User: The target is the crossover junction endodeoxyribonuclease RuvC from Chloroflexota.

Target sequence: MRILGVDPGTVNLGYGIVNGEEEMHMVDCGAISVSSRVPMEERLRSLYDGLSQIIANHRPSEVAIEDPFIGHNVRSAFAIGRAQAIAILAAANKGLPVHYYSPTRIKQQITGYGQSDKQQVQEMVRIQLGLTELPQPSDAADALAVAICHIQQSRLNRWLTEHGSK

Starting minibinder: MIEIITEEKKEYYKRIAKEYKDAAKRKGHKPLVEYLERFLERLDDDDNSEEDIIFIFVRLEFVIDRLKKFLSQ

The two are predicted to dock like this:
């Protein structure tokens, strides 16, 4: 499987692409950056076009998106919600399944602790992907963490199906 | 292939986690030391369900070769 992980934002949207076959391998990572001075409709168009191109170039099989709204009444995350909706739309236009993960769940899967700091997350992403350098920018590292989280969840789900819950 | 998590398999992963934690300490790599400490601490939590324990071990199993490669450098 090849997973596109997304860290949504309208100024910086992080993306990371991971092959989750026998061993996890990073295919690419980065961020789509749009100036906060640009009108929102143009920022959303740039995010959509950029994500659509990334999907076309790398042809992921699934998309995993960070969802900070899971389990919360969110009051101030309007820009994040807009970026998330654009990522969902880009995936839907390519017929890709979408999966959602909370920030706490991602951190717990990557580092074993749901309140880990950013440096711990980034270093464990680096080790788990066999990288020689920390992923840059930090939004790209966060997006890779989302992709890894989904790969690990998919492997656990397969294990539980094969061994059955009693 | 995912294997059934037996008591023998659990003890094997505990030994490997302790070995790799010691290697990470010698390397001075605090994030990996903390990762392996959390793995070992989670296993001793009396509130774990069987599914919690399975998840803890499956997570380690999926990355163990990458940890070994990192520590051997």
């Amino acid at each position: 499987m090849r997973i596109l992980g997304v860290d949504p934002g309208t100024v910086n949207l992080g993306y990371g692409i991971v092959n989750g076959e026998e061993e996890m391998h990073m295919v690419d990572c980065g961020a789509i950056s749009v100036s906060s001075r640009v009108p929102m409709e143009e920022r959303l168009r740039s995010l959509y076009d950029g994500l659509s191109q990334i999907i076309a170039n790398h042809r992921p099989s699934e998309v995993a998106i960070e969802d900070p709204f899971i389990g919360h009444n969110v009051r101030s995350a309007f820009a994040i919600g807009r970026a998330q909706a654009i990522a969902i739309l880009a995936a839907a236009n390519k017929g890709l399944p979408v999966h959602y993960y909370s920030p706490t769940r991602i951190k717990q899967q990557i580092t074993g602790y749901g309140q880990s700091d950013k440096q711990q997350v980034q270093e464990m992403v680096r080790i788990q992907l066999g990288l020689t350098e920390l992923p840059q920018p930090s939004d790209a590292a966060d997006a890779l963490a989302v992709a890894i989280c989904h790969i690990q969840q998919s492997r656990l789900n397969r294990w539980l199906t094969e061994h059955g819950s009693k | 292939m995912i294997e059934i998590i037996t008591e023998e398999k659990k003890e094997y992963y505990k030994r490997i986690a302790k070995e790799y934690k010691d290697a990470a300490k010698r390397k001075g790599h605090k994030p990996l030391v903390e990762y392996l400490e959390r793995f070992l601490e989670r296993l001793d939590d009396d509130d774990n369900s069987e599914e919690d324990i399975i998840f803890i071990f499956v997570r380690l199993e999926f990355v163990i070769d990458r940890l070994k490669k990192f520590l051997s450098q």

Model: Every structure and effect here comes from a computer prediction, with nothing measured in a lab.

User: What does R38→L/F70→L do to the binder?

Model: It is predicted to destabilize the complex severely, leaving no reliable binding arrangement. In the starting design, R38 lies against target G112 and Y113, and F70 against target I127. Leucine may lack the reach for either job, but the swaps aren't tested separately.

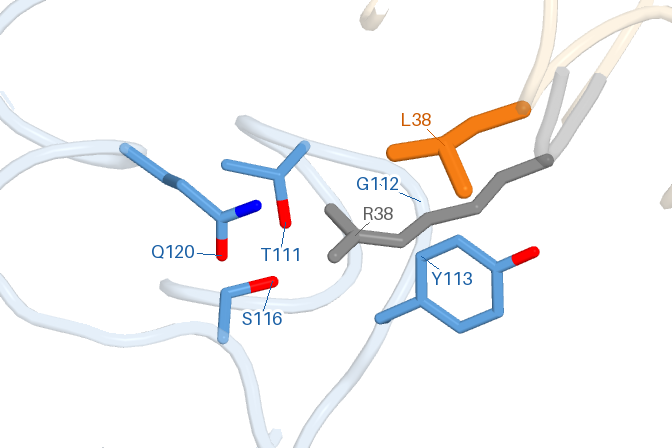
R38→L near target G112 and Y113, with the old side chain gray, the new one orange and target residues blue. These views use one predicted model apiece and draw its polar contacts as dashes; only those that persist from model to model count as bonds in the text.

User: What about I2→L/E3→K/F62→A?

Model: This variant is predicted to be harmless, with no gain. Binder positions 2 and 3 hardly reach the target. A62 gives up the ring's contact with target R155, but binder V58 now meets that residue, perhaps compensating. The starting design remains the template.

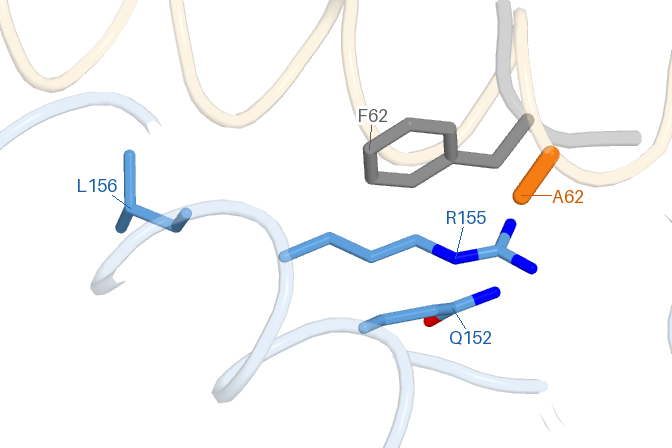
F62→A beside target Q152, R155 and L156.

User: And I4→E/D44→E/R66→A?

Model: The modelled interaction gets weaker. R66, in the binder's third helix, forms a salt bridge with target E23 and hydrogen-bonds to H25 and the backbone of M24, Q128 and L129. Alanine merely rests against Q128, the likeliest cause. Binder E4 also loosens the contact with target H163, while position 44 stays off the interface.

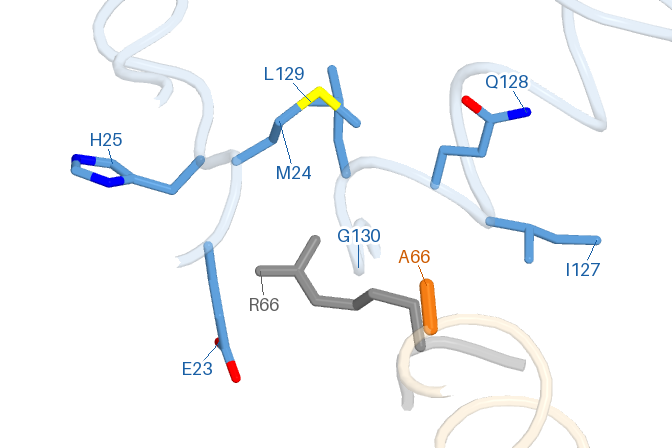
R66→A near target E23, H25 and Q128.

User: How does I5→L/D65→E/R66→Q fare?

Model: It is predicted to be harmful. Glutamine is polar, but shorter than arginine and uncharged, and it retains only the contact with target Q128. L5 also loses touch with target W159, while position 65 still just grazes target E23.

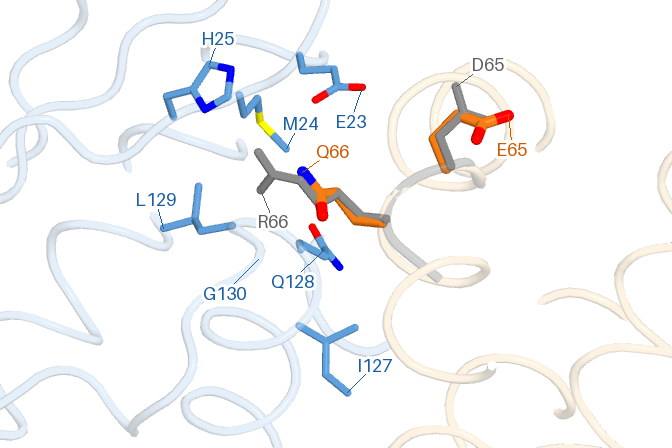
R66→Q and D65→E near target E23 and Q128.

User: What happens with I4→L/L32→F?

Model: The modelled interaction gets much weaker, and the binder's placement becomes uncertain. I4 touches target H163, and L32 only brushes target M124, which hardly explains such a drop. A bulky ring might disturb the binder's own packing.

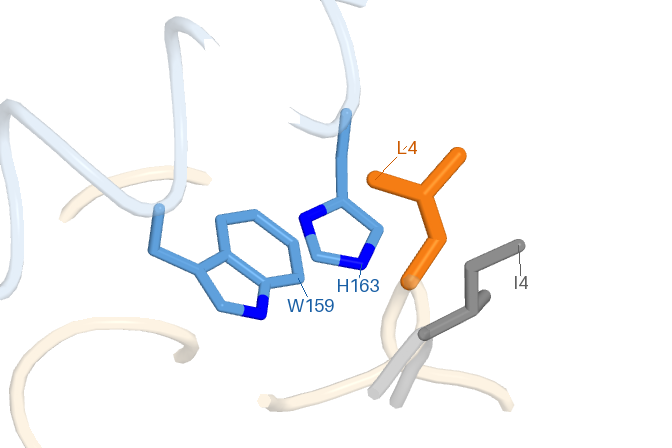
I4→L near target W159 and H163.

User: And I2→R/F62→L?

Model: This pair is predicted to stabilize the complex greatly, and it becomes the template. Where F62 leans on target R155, L62 also nestles against M24, I151 and Q152, suggesting that a branched aliphatic chain fits this partly hydrophobic patch better than a flat ring. R2 makes no lasting contact, so leucine is the likelier contributor, though it isn't isolated. Binder K69 loses its salt bridge to target E23.

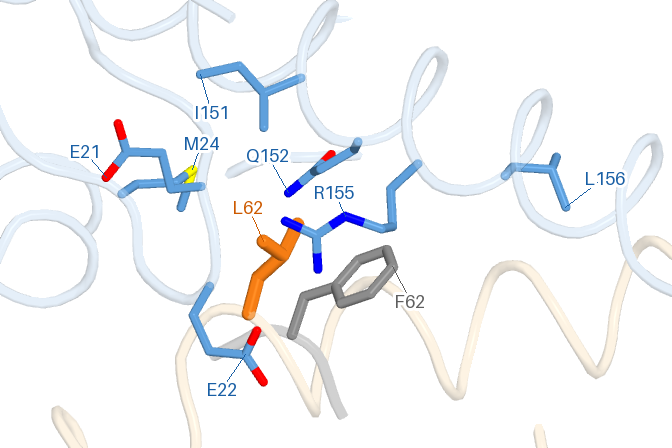
F62→L among target M24, I151, Q152 and R155.

User: What does I4→H/D65→H/R66→D do?

Model: It is predicted to be very harmful, with no dependable docking. Aspartate replaces R66's salt bridge with a negative charge near target E23, and is probably too short for its hydrogen bonds. The histidines may contribute too, including H4, which replaces an isoleucine now touching target W159.

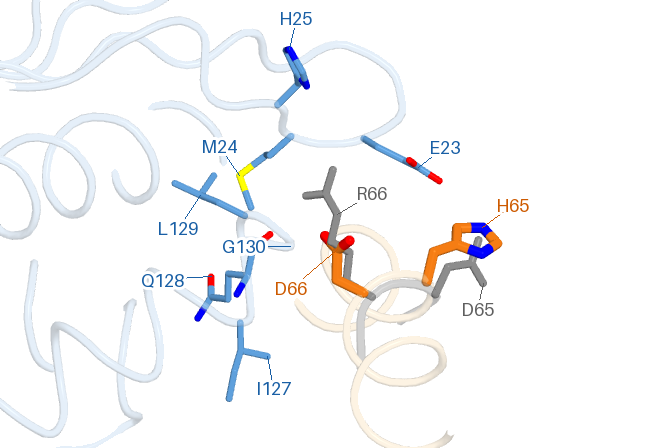
R66→D and D65→H near target E23 and H25.

User: How about V58→I/R59→Q/K69→R?

Model: The modelled interaction gets stronger, making this the new template. The larger I58 reaches target L156 as well as R155. Q59 keeps the old contact with target Q152 and adds hydrogen bonds to it and to the Q109 backbone. R69 restores the salt bridge with target E23. Any of these could contribute.

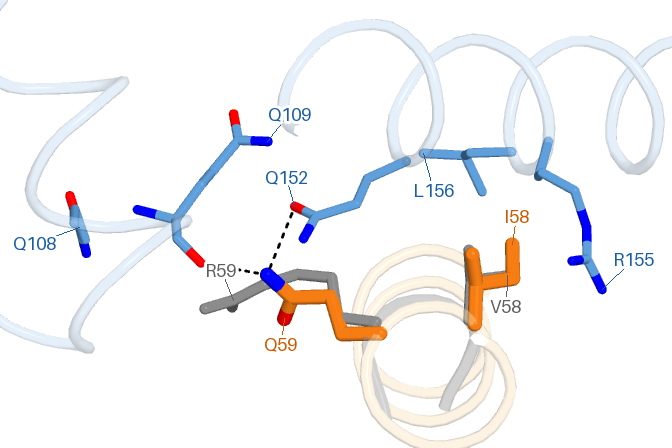
R59→Q and V58→I near target Q109, Q152, R155 and L156.

User: And E3→A/I5→L/P31→Y?

Model: The variant is predicted to be neutral, so the template stays. Positions 3 and 5 make no lasting target contact. Y31 extends proline's contacts with target E123 and M124 to Q119 and Q120, but binder H29 loses its hold on target E123 and I127, possibly an even trade.

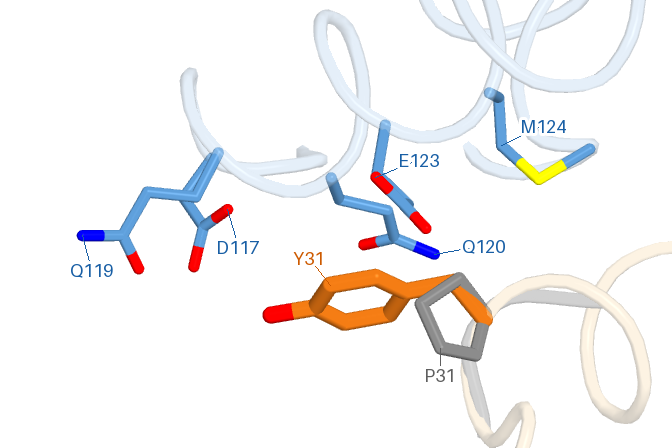
P31→Y beside target Q119, Q120, E123 and M124.

User: What comes of L32→K/I58→L/R66→H?

Model: These swaps are predicted to destabilize the complex sharply, and no trustworthy arrangement emerges. Histidine, short and mostly uncharged, is unlikely to reproduce R66's network around target E23. K32 also puts charge at a hydrophobic position, and L58 reshapes the side chain facing target R155 and L156.

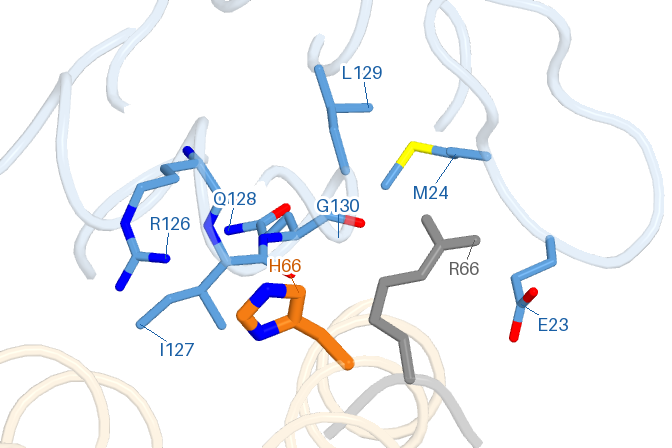
R66→H near target E23 and Q128, with the variant overlaid on the earlier design's pose.

User: And L32→F/E34→L/D65→F?

Model: The modelled interaction gets far weaker, with the binding position unresolved. Leucine cannot make E34's hydrogen bond to target Q120, and removing D65's like-charge clash with target E23 doesn't rescue the variant. Both variants containing F32 fare badly, which casts suspicion on it without isolating it.

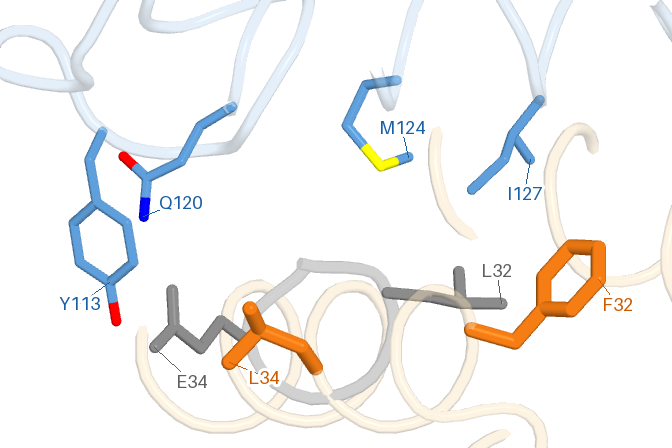
E34→L and L32→F near target Q120 and M124.

User: What about P31→V/L62→M?

Model: The pair is predicted to be harmless, and the template is kept. V31 preserves the contacts with target E123 and M124 and adds Q120. Flexible, hydrophobic M62 covers target M24, I151 and Q152 as leucine does, plus R155. Binder R66 loses its hydrogen bond to target H25, so that bond seems dispensable.

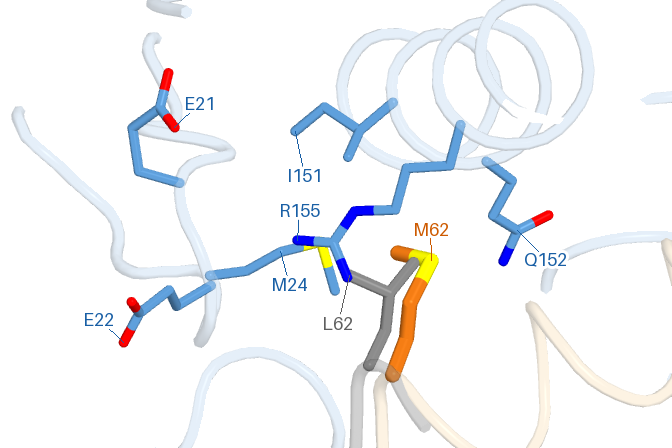
L62→M among target M24, I151, Q152 and R155.

User: How does F55→W/F70→Q turn out?

Model: It is predicted to be very harmful, leaving the binder without a credible placement. F55 fits against target Q109, Q152 and L156, where tryptophan may be too large. Polar Q70 replaces the hydrophobic ring against target I127. Either could be responsible.

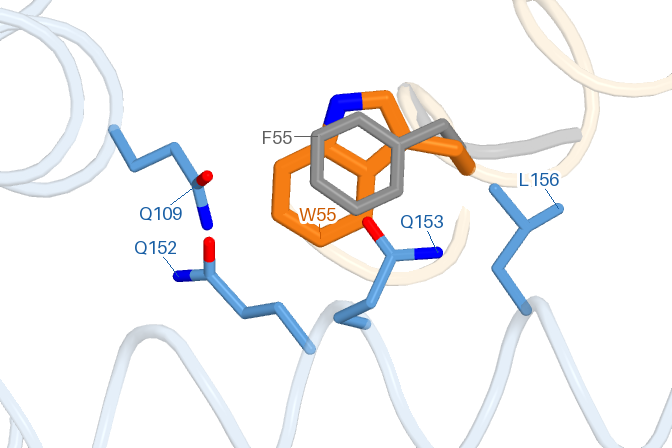
F55→W near target Q109, Q152 and L156, with the variant overlaid on the earlier design's pose.

User: And P31→I/R38→V/R66→I?

Model: The modelled interaction gets much weaker, and the docking is unreliable. Isoleucine cannot form R66's salt bridge or side-chain hydrogen bonds, and V38 probably falls short of target G112 and Y113. I31 is less suspect, since valine and tyrosine are tolerated there.

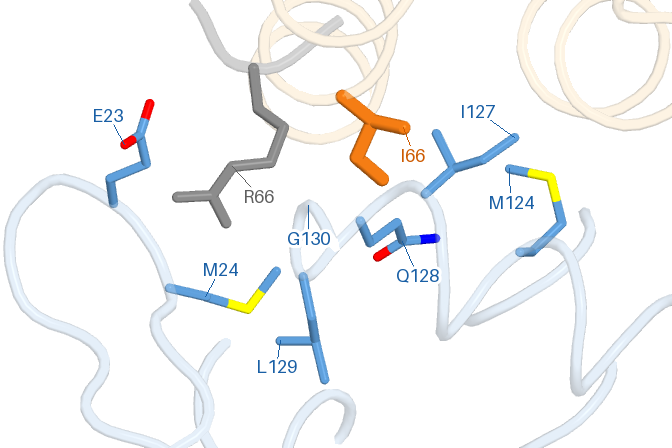
R66→I near target E23 and Q128, with the variant overlaid on the earlier design's pose.

User: What does P31→Y/E34→G do?

Model: The modelled interaction is essentially unchanged, so the template stands. Y31 again reaches target Q120 as binder H29 loses its contacts. G34 drops the hydrogen bond to Q120, but its backbone bonds to target Y113. E34's side chain thus appears optional, at least alongside Y31.

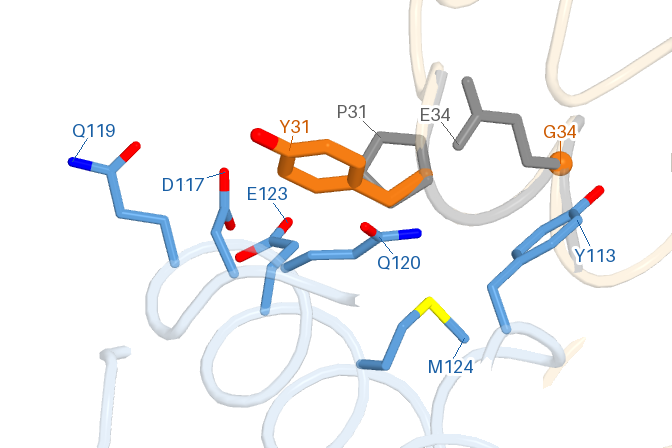
P31→Y and E34→G near target Y113, Q120 and E123.

User: And Y35→M/R69→I?

Model: This is predicted to destabilize the complex strongly. M35 keeps tyrosine's contacts with target T111 and M124 but misses I110, and I69 loses the salt bridge to target E23. Hydrogen bonds from binder E34 and Q59 also vanish. An earlier template does well without that salt bridge, so I suspect the missing ring more.

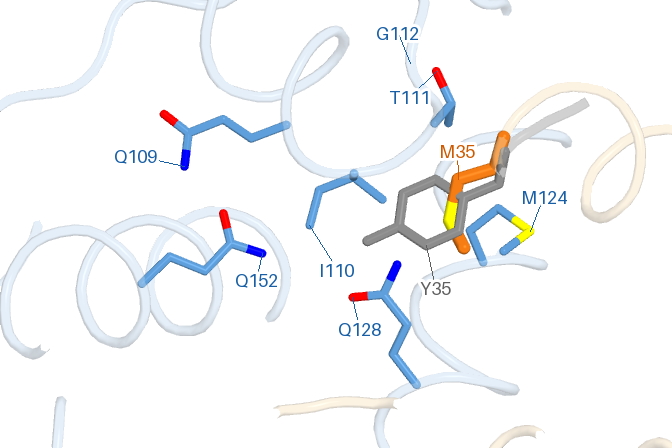
Y35→M near target I110, T111 and M124.

User: Which design is best overall?

Model: The template carrying I2→R/V58→I/R59→Q/F62→L/K69→R, which has a confidently modelled interface and is predicted to bind far better than the start.

Final sequence: MREIITEEKKEYYKRIAKEYKDAAKRKGHKPLVEYLERFLERLDDDDNSEEDIIFIFIQLELVIDRLKRFLSQ

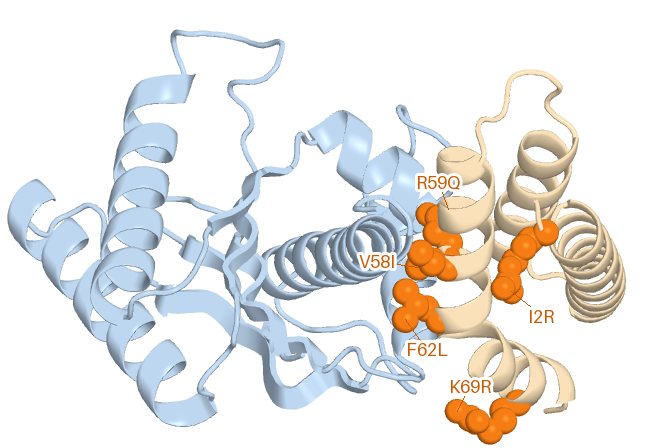
The final complex, with the target pale blue, the binder pale orange and side chains that differ from the start as orange spheres.

User: What does this target want from a binder?

Model: The predictions favor arginine at binder position 66, pairing with target E23 and bonding to nearby backbone; every variant replacing it fares worse. The same helix does best with leucine or methionine at 62 against target M24 and I151, and with the combination of I58 against target L156, Q59 bonding to target Q109 and Q152, and R69 near target E23.

They also favor keeping the binder's aromatic Y35, F55 and F70 and its long R38, though these are only ever swapped alongside others. Binder position 31 accepts proline, valine or tyrosine, and 34 can tolerate glycine. The changes to avoid are a shorter or acidic residue at 66 and, more tentatively, extra bulk at 55 and bulk or charge at 32.